Side-chain preferences at a helix and loop surface of a Halobaculum thioredoxin family protein

A binder for this site had to cover exposed hydrophobic side chains while accommodating the backbone polar groups and charges beside them. The target, a thioredoxin family protein from an unclassified Halobaculum, presented a helix of small polar and aliphatic residues next to a phenylalanine-bearing loop, which ran into a second helix carrying both an acid and a base.

The target sequence was: MTEPTTRPRRIDGARLADEIASHDTLLVQFYTEGCTLCASMEPVLDNVVRETGVDAVLVNPRDAAGLVERHRITSVPTLALFRDGEELARLADGFVAGDRLTSFLADNGFDGA

The starting design, a helical minibinder of 87 residues, was: GNFSIYLRNIIELIYEIIKYGNEELLEAVVKLLKEFIKEFNPDVKISDEDLRKLIRELVKQAKGKPSSKEARRRAKIIAEEIIKRLQ

Predicted starting complex, target first:
């Protein structure tokens, strides 16, 4: 019996910079507590991570000083794609269906298996 | 405003259920509709179970494996019908 080896991980906001720096490509979901749409994204993220192999983290930008301002978070969920330490693109449109998220990754150069 | 944001998100959630069978998102639709009712039509009384039944019935009528374009059209019709019944 094998478990999936890659799943979205919840991280402390203080860890976000290190996570961005340590992965070639990282998908970040910004969320807040009690956000129904953010919670709804989790099964979508699970499936997309499984299908594409993208590394993904969930972070509450209110967990560390300056994250909301630094990342210009005006709504949640916000899905931001980083490569080589730089943000390439983001979706800040509320709930994002799985095919749209997969297309977002592909449009920004991440076409997984 | 907030009305259009609710509608858009409900459409996207229903699309995901129709297109990909993510039925676990049914509870998310219920929660979002309860928030919508609380904000826009707070005198509406409907149980979570009755909302669940309504969504399930309307989604079932849209079964099949539709194209993404058709699934989105069906999701819009369903979301608008639900909102209409809650007003």
């Amino acid at each position: 019996m094998t478990e999936p080896t890659t799943r979205p991980r919840r991280i402390d906001g203080a860890r976000l910079a290190d996570e961005i720096a340590s992965h070639d490509t990282l998908l970040v979901q910004f969320y807040t507590e009690g956000c129904t749409l953010c919670a709804s994204m989790e099964p979508v993220l699970d499936n997309v991570v499984r299908e594409t192999g993208v590394d993904a983290v969930l972070v509450n930008p209110r967990d560390a000083a300056g994250l909301v301002e630094r990342h210009r978070i005006t709504s949640v969920p916000t899905l931001a794609l980083f490569r080589d330490g730089e943000e390439l693109a983001r979706l800040a449109d509320g709930f994002v269906a799985g095919d749209r998220l997969t297309s977002f990754l592909a449009d920004n150069g991440f076409d997984g298996a | 405003g907030n009305f259009s944001i609710y509608l858009r998100n409900i459409i996207e959630l229903i699309y995901e259920i129709i297109k990909y069978g993510n039925e676990e998102l049914l509870e998310a639709v219920v929660k979002l509709l309860k928030e919508f009712i609380k904000e826009f039509n707070p005198d509406v009384k409907i149980s979570d179970e009755d909302l669940r039944k309504l969504i399930r019935e309307l989604v079932k009528q849209a079964k099949g494996k539709p194209s993404s374009k058709e699934a989105r059209r069906r999701a819009k019709i369903i979301a608008e019908e639900i909102i209409k019944r809650l007003q």

Every structure and effect described here was computed, and none was measured. Each mutant carried one swap made in the template, meaning the best design up to that point. At the outset, binder helix 1 lay along target residues D93 to D99, with E12, L13 and E16 gathered around F95, while binder helix 2 faced the target helix bearing L37 and S40.

The E12I mutant was set against the template, and its predicted binding was far inferior. In helix 1, E12 had rested against target F95, whereas the mutant could not be placed reliably on the target. Isoleucine might seem a natural partner for an aromatic ring, but its branch near the backbone may have fitted less well than the flexible stem of glutamate.

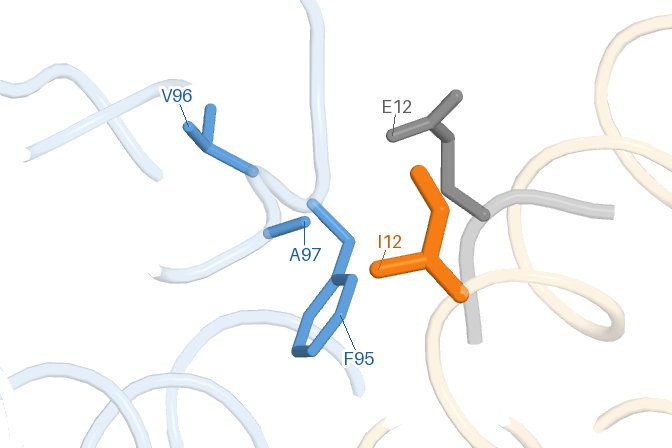
The E12I swap near target F95, V96 and A97, with the old side chain in gray, the new one in orange and target residues in blue. Only one of the repeated predictions is pictured each time, with dashes for its possible hydrogen bonds; some don't hold up in repeat predictions, and the text doesn't count them.

In the L13Y mutant, the binder's modelled hold on the target was much weaker. Leucine at this helix 1 position had also touched target F95, and with tyrosine no trustworthy arrangement of the complex emerged. A long, rigid ring with a polar tip was probably hard to accommodate there.

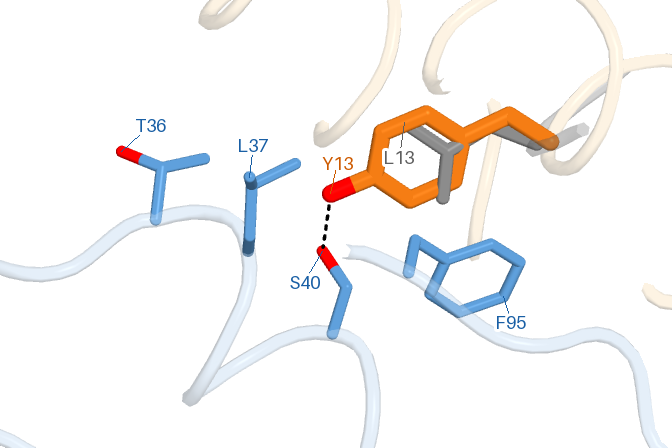
The L13Y swap with target T36, L37, S40 and F95.

E16D was predicted to leave the binder far inferior to the template. E16, in helix 1, had touched target V44 and F95 and hydrogen bonded to the backbone of G98. Aspartate kept the F95 contact and that bond but exchanged V44 for A97, and binder S68 lost its hydrogen bond to target D99. The shorter side chain may have drawn its charge too close to a nonpolar surface.

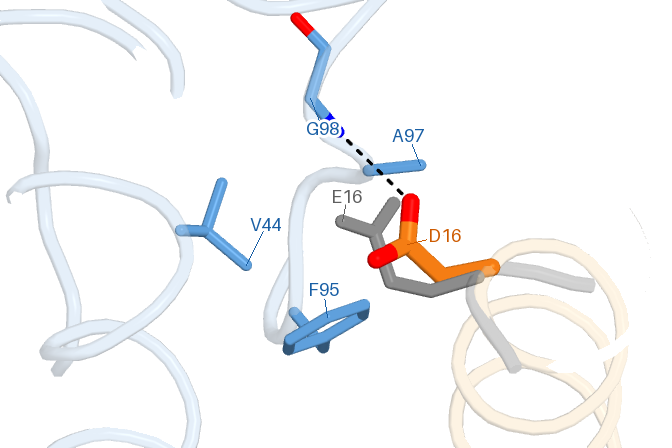
The E16D swap with target V44, F95, A97 and G98.

Computed binding by the E16A mutant resembled that of the template, which was retained. Alanine touched only target F95, giving up V44 and the G98 hydrogen bond, while binder E12 gained contact with target V96. The S68 bond disappeared here too, so its loss was an unlikely explanation for the aspartate result. Apparently the glutamate was dispensable, and an ill-suited replacement cost more than a small one.

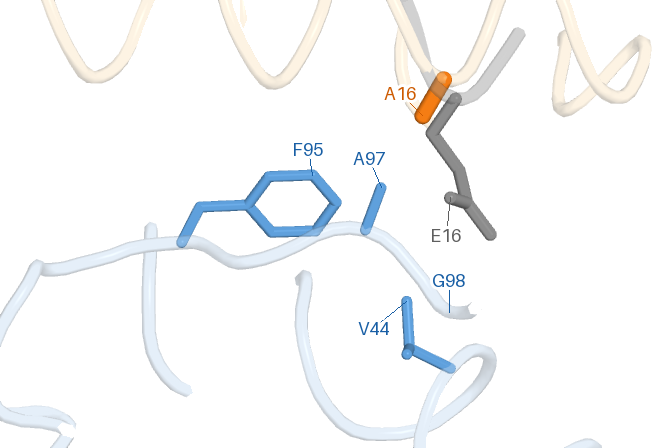
The E16A swap with target V44, F95, A97 and G98.

When L32Y was compared with the template, its predicted binding proved far superior, and it became the new template. Both leucine and tyrosine at this helix 2 position lay against target L37, and binder L25 now also reached target P43. A broad ring may have covered L37 better and settled the helix against the target, although these modest contact changes did not fully explain so large a gain.

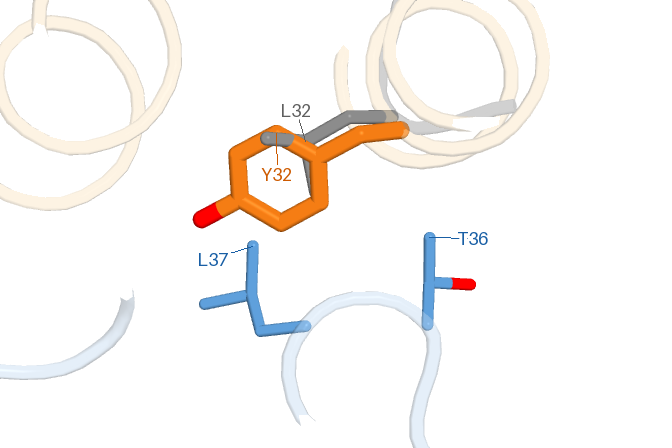
The L32Y swap with target T36 and L37.

With A28Y, the modelled hold on the target was stronger, and this swap was carried forward alongside L32Y. The alanine, a turn earlier in helix 2, had only grazed target T36 and S40, whereas tyrosine lay across T36, A39 and S40. These small residues plausibly left room for a flat ring. The added packing seemed to outweigh the loss of hydrogen bonds from binder Y20 and S68 to target D99.

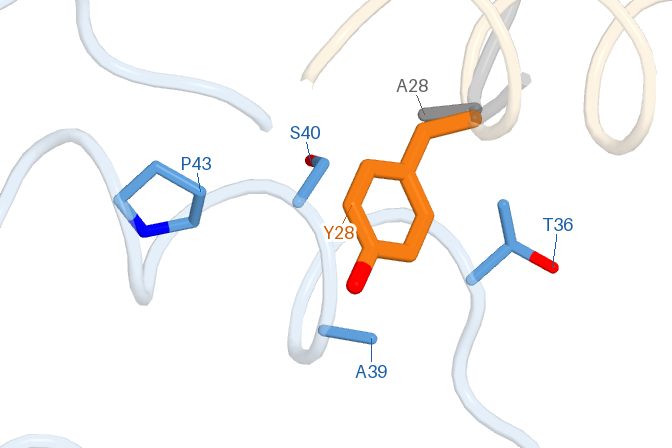
The A28Y swap with target T36, A39, S40 and P43.

N9F was predicted to make the binder inferior to the template. In helix 1, N9 had touched target L37 and hydrogen bonded to the backbone of F95. Phenylalanine spread over L37, D93, G94 and F95 but could not form that bond, and binder L25 lost contact with F95. Wider coverage apparently did not compensate for depriving a backbone polar group of its partner.

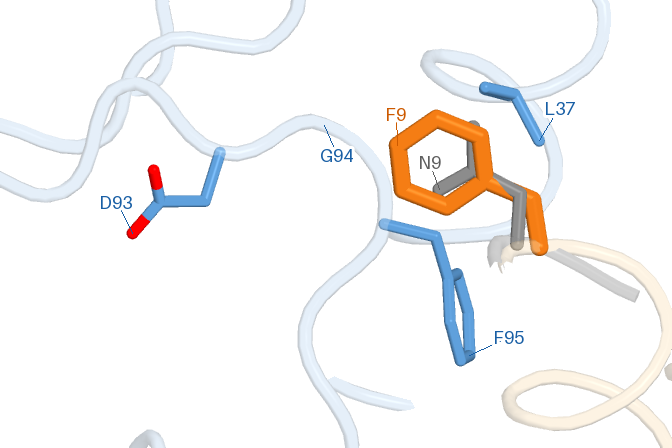
The N9F swap with target L37, D93, G94 and F95.

Predicted binding by the E24R mutant matched that of the template, and the swap was not adopted. Arginine preserved this helix 2 position's contact with target P43 and added a salt bridge to D46. Exposed ion pairs often yield little because water already solvates both charges well, which may have been the case here.

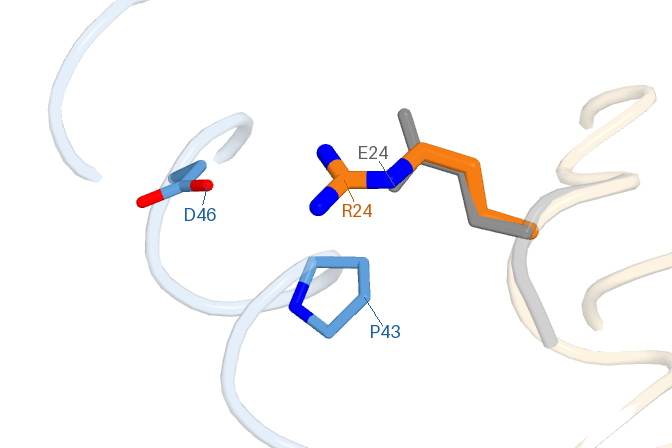
The E24R swap with target P43 and D46.

Set against the template, L13M was indistinguishable in computed binding and was not kept. Methionine maintained leucine's contact with target F95 and extended to L37. Taken with the tyrosine result, this suggested that position 13 accepted a pliable aliphatic chain more readily than a bulky ring.

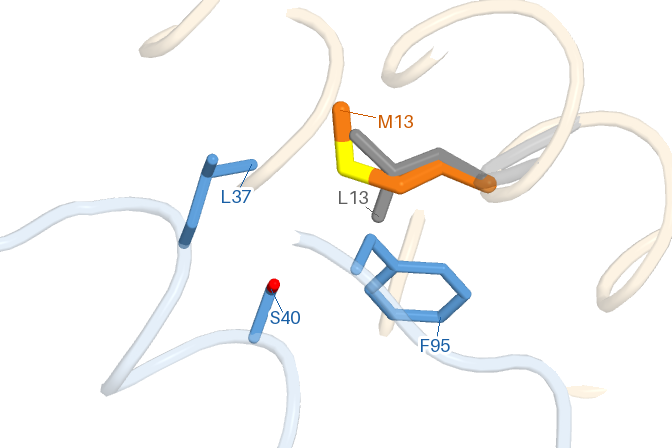
The L13M swap with target L37, S40 and F95.

In the I11T mutant, the predicted hold was essentially unchanged, and the template stood. Neither isoleucine nor threonine at this helix 1 position made persistent contact with the target, so the added polarity presumably had little bearing on the interface.

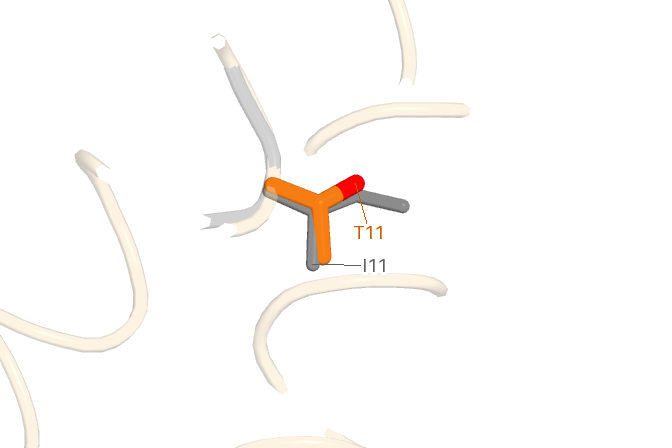
The I11T swap, with no target residue near enough to be drawn.

R8S was expected to put the binder on par with the template, which remained in place. R8, in helix 1, had touched target D93 and hydrogen bonded to its backbone, but also sat near the like charge of R100. Serine made no lasting target contact, while binder S68 regained its bond to target D99. Relief of repulsion may have offset the lost interactions.

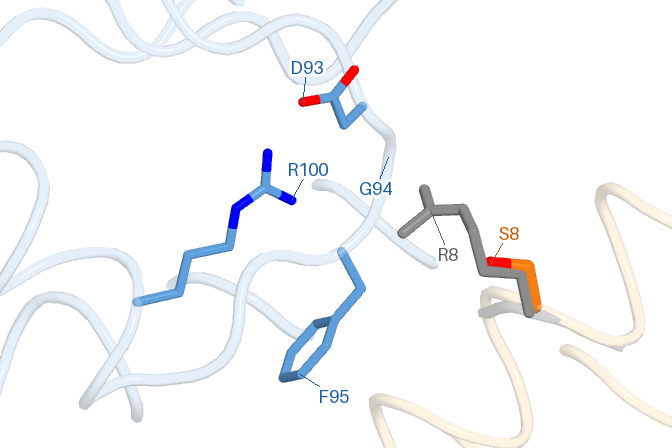
The R8S swap with target D93, G94, F95 and R100.

Modelled binding by the R8I mutant also resembled that of the template, and it was set aside. Isoleucine likewise gave up arginine's contacts without forming steady ones of its own. As no S68 bond returned this time, that bond seemed unnecessary for tolerating the loss of arginine.

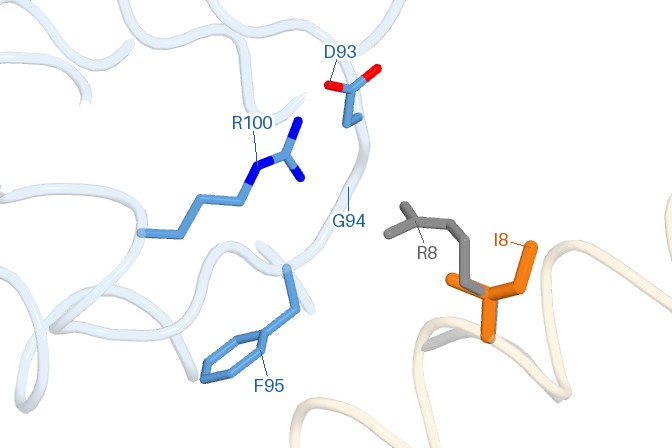
The R8I swap with target D93, G94, F95 and R100.

The Y15W mutant was weighed against the template, and its predicted binding was inferior. Y15, in helix 1, had lain on target A97 and D99 and hydrogen bonded to D99. Tryptophan kept A97 but left D99 for R100. Binder E12 gained a hydrogen bond to the A97 backbone and a salt bridge to R100, and S68 bonded to D99, yet these additions did not make up the difference. The larger ring may have fitted poorly at the start of this target helix.

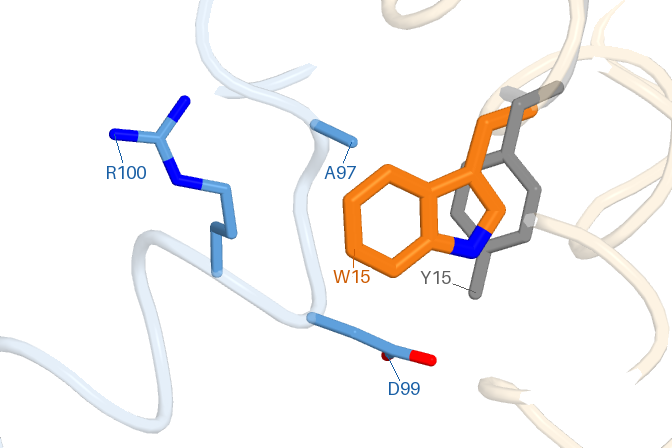
The Y15W swap with target A97, D99 and R100.

With N22A, the computed hold stayed about the same, and the template was kept. The asparagine, in the loop between binder helices 1 and 2, had merely brushed target P43, V44 and N47, and alanine made no sustained contact. Such glancing interactions apparently contributed little.

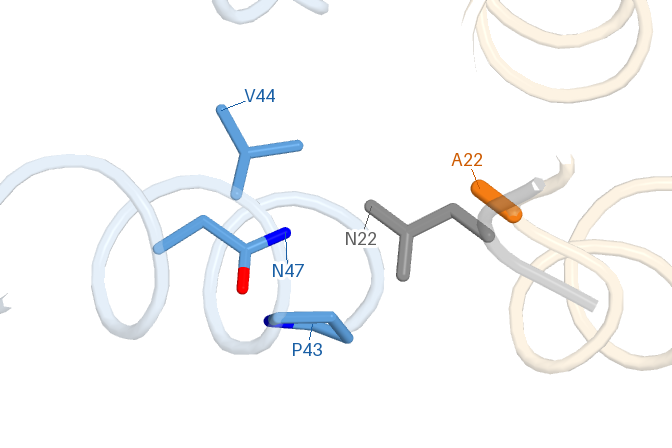
The N22A swap with target P43, V44 and N47.

Y20K was predicted to leave the binder level with the template and was not carried forward. At the end of helix 1, tyrosine's packing against target D99 gave way to a salt bridge between lysine and target E51, while binder E16 gained contact with target A97. One peripheral interaction seemed to have been traded for another of similar worth.

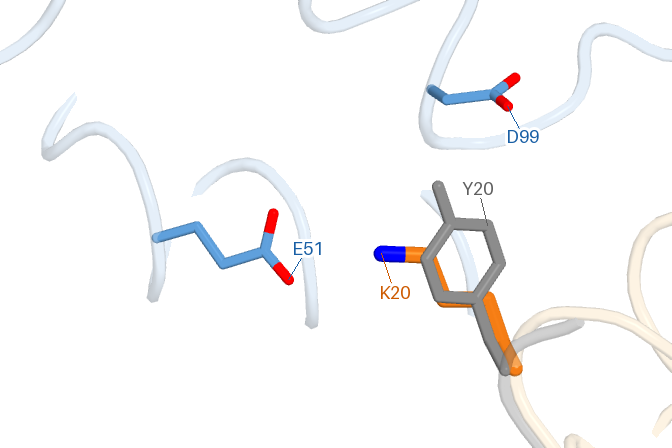
The Y20K swap with target E51 and D99.

Predicted binding by the E16I mutant trailed that of the template by a wide margin. In place of glutamate's contacts with target V44, F95 and G98, there was no dependable bound arrangement. Isoleucine and aspartate both branch close to the backbone and favor helices less than glutamate or alanine, so crowding or helix strain could account for the pattern at position 16.

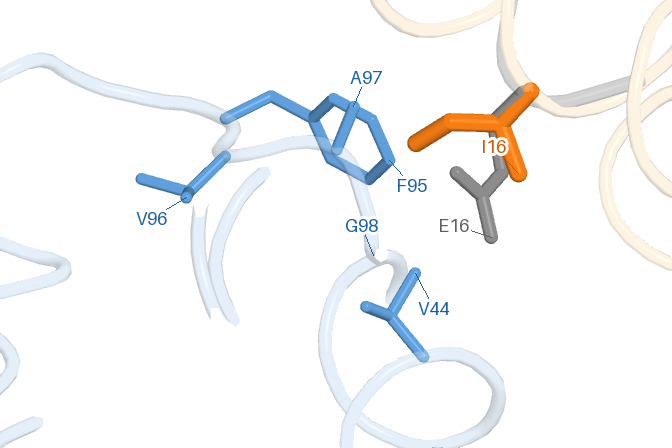
The E16I mutant laid onto the earlier design's pose, with target V44, F95, V96, A97 and G98.

Compared with the template, Y15F showed equivalent modelled binding and was not adopted. Phenylalanine stayed on target A97 and D99 without the hydroxyl's hydrogen bond. Binder Y20 gained contact with target G98 and a bond to the D99 backbone, S68 bonded to D99, and L25 lost target F95. Alongside the tryptophan result, this implied that ring size mattered more than the hydroxyl.

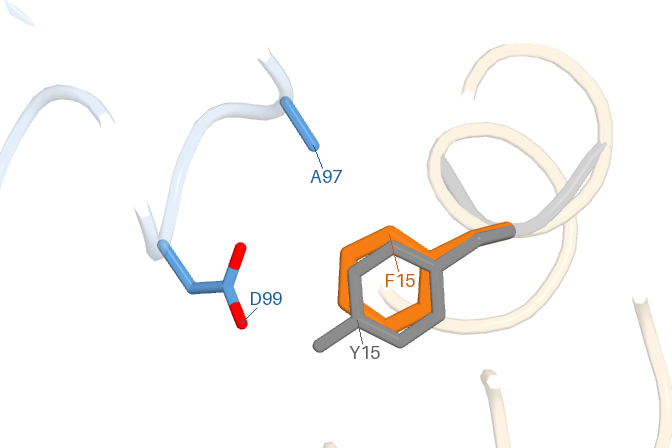
The Y15F swap with target A97 and D99.

In the R8M mutant, the predicted hold was unchanged, and so was the template. Despite its length, methionine found no stable contact to replace arginine's with target D93. As with serine and isoleucine, losing that interaction together with the nearby repulsion from R100 appeared roughly neutral.

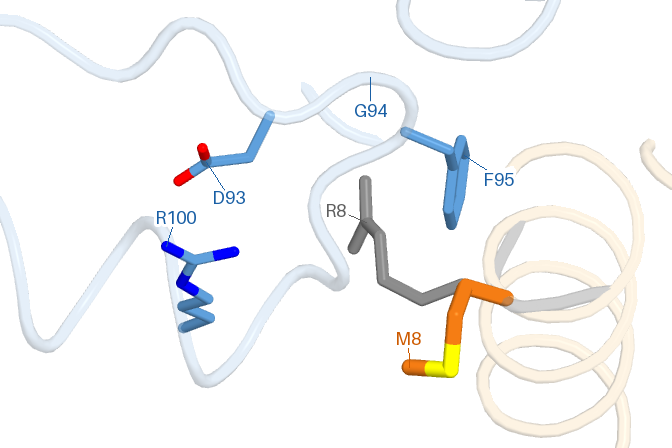
The R8M swap with target D93, G94, F95 and R100.

The best design overall combined L32Y and A28Y. It had a confidently modelled interface and was predicted to bind far better than the starting design.

Its sequence was: GNFSIYLRNIIELIYEIIKYGNEELLEYVVKYLKEFIKEFNPDVKISDEDLRKLIRELVKQAKGKPSSKEARRRAKIIAEEIIKRLQ

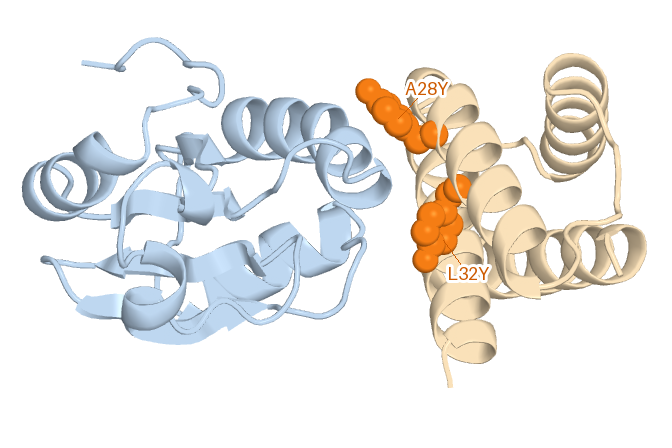
The whole final complex, with the target in pale blue, the binder in pale orange and side chains that differ from the start as orange spheres.

The predictions favored a binder that covered the target helix with tyrosines from helix 2, Y28 over T36, A39 and S40 and Y32 over T36 and L37, with L25 bridging S40, P43 and F95. Around target F95 they favored close steric fit from helix 1: asparagine at position 9 to bond with the backbone, glutamate at 12, leucine or methionine at 13, and glutamate or alanine at 16. Position 15 suited tyrosine or phenylalanine over target A97 and D99. Binder positions 8, 11, 20, 22 and 24 tolerated the swaps tried, and new peripheral salt bridges brought no predicted gain. The choices to avoid, on these predictions, were isoleucine at 12 or 16, aspartate at 16, and larger rings along helix 1, namely phenylalanine at 9, tyrosine at 13 and tryptophan at 15.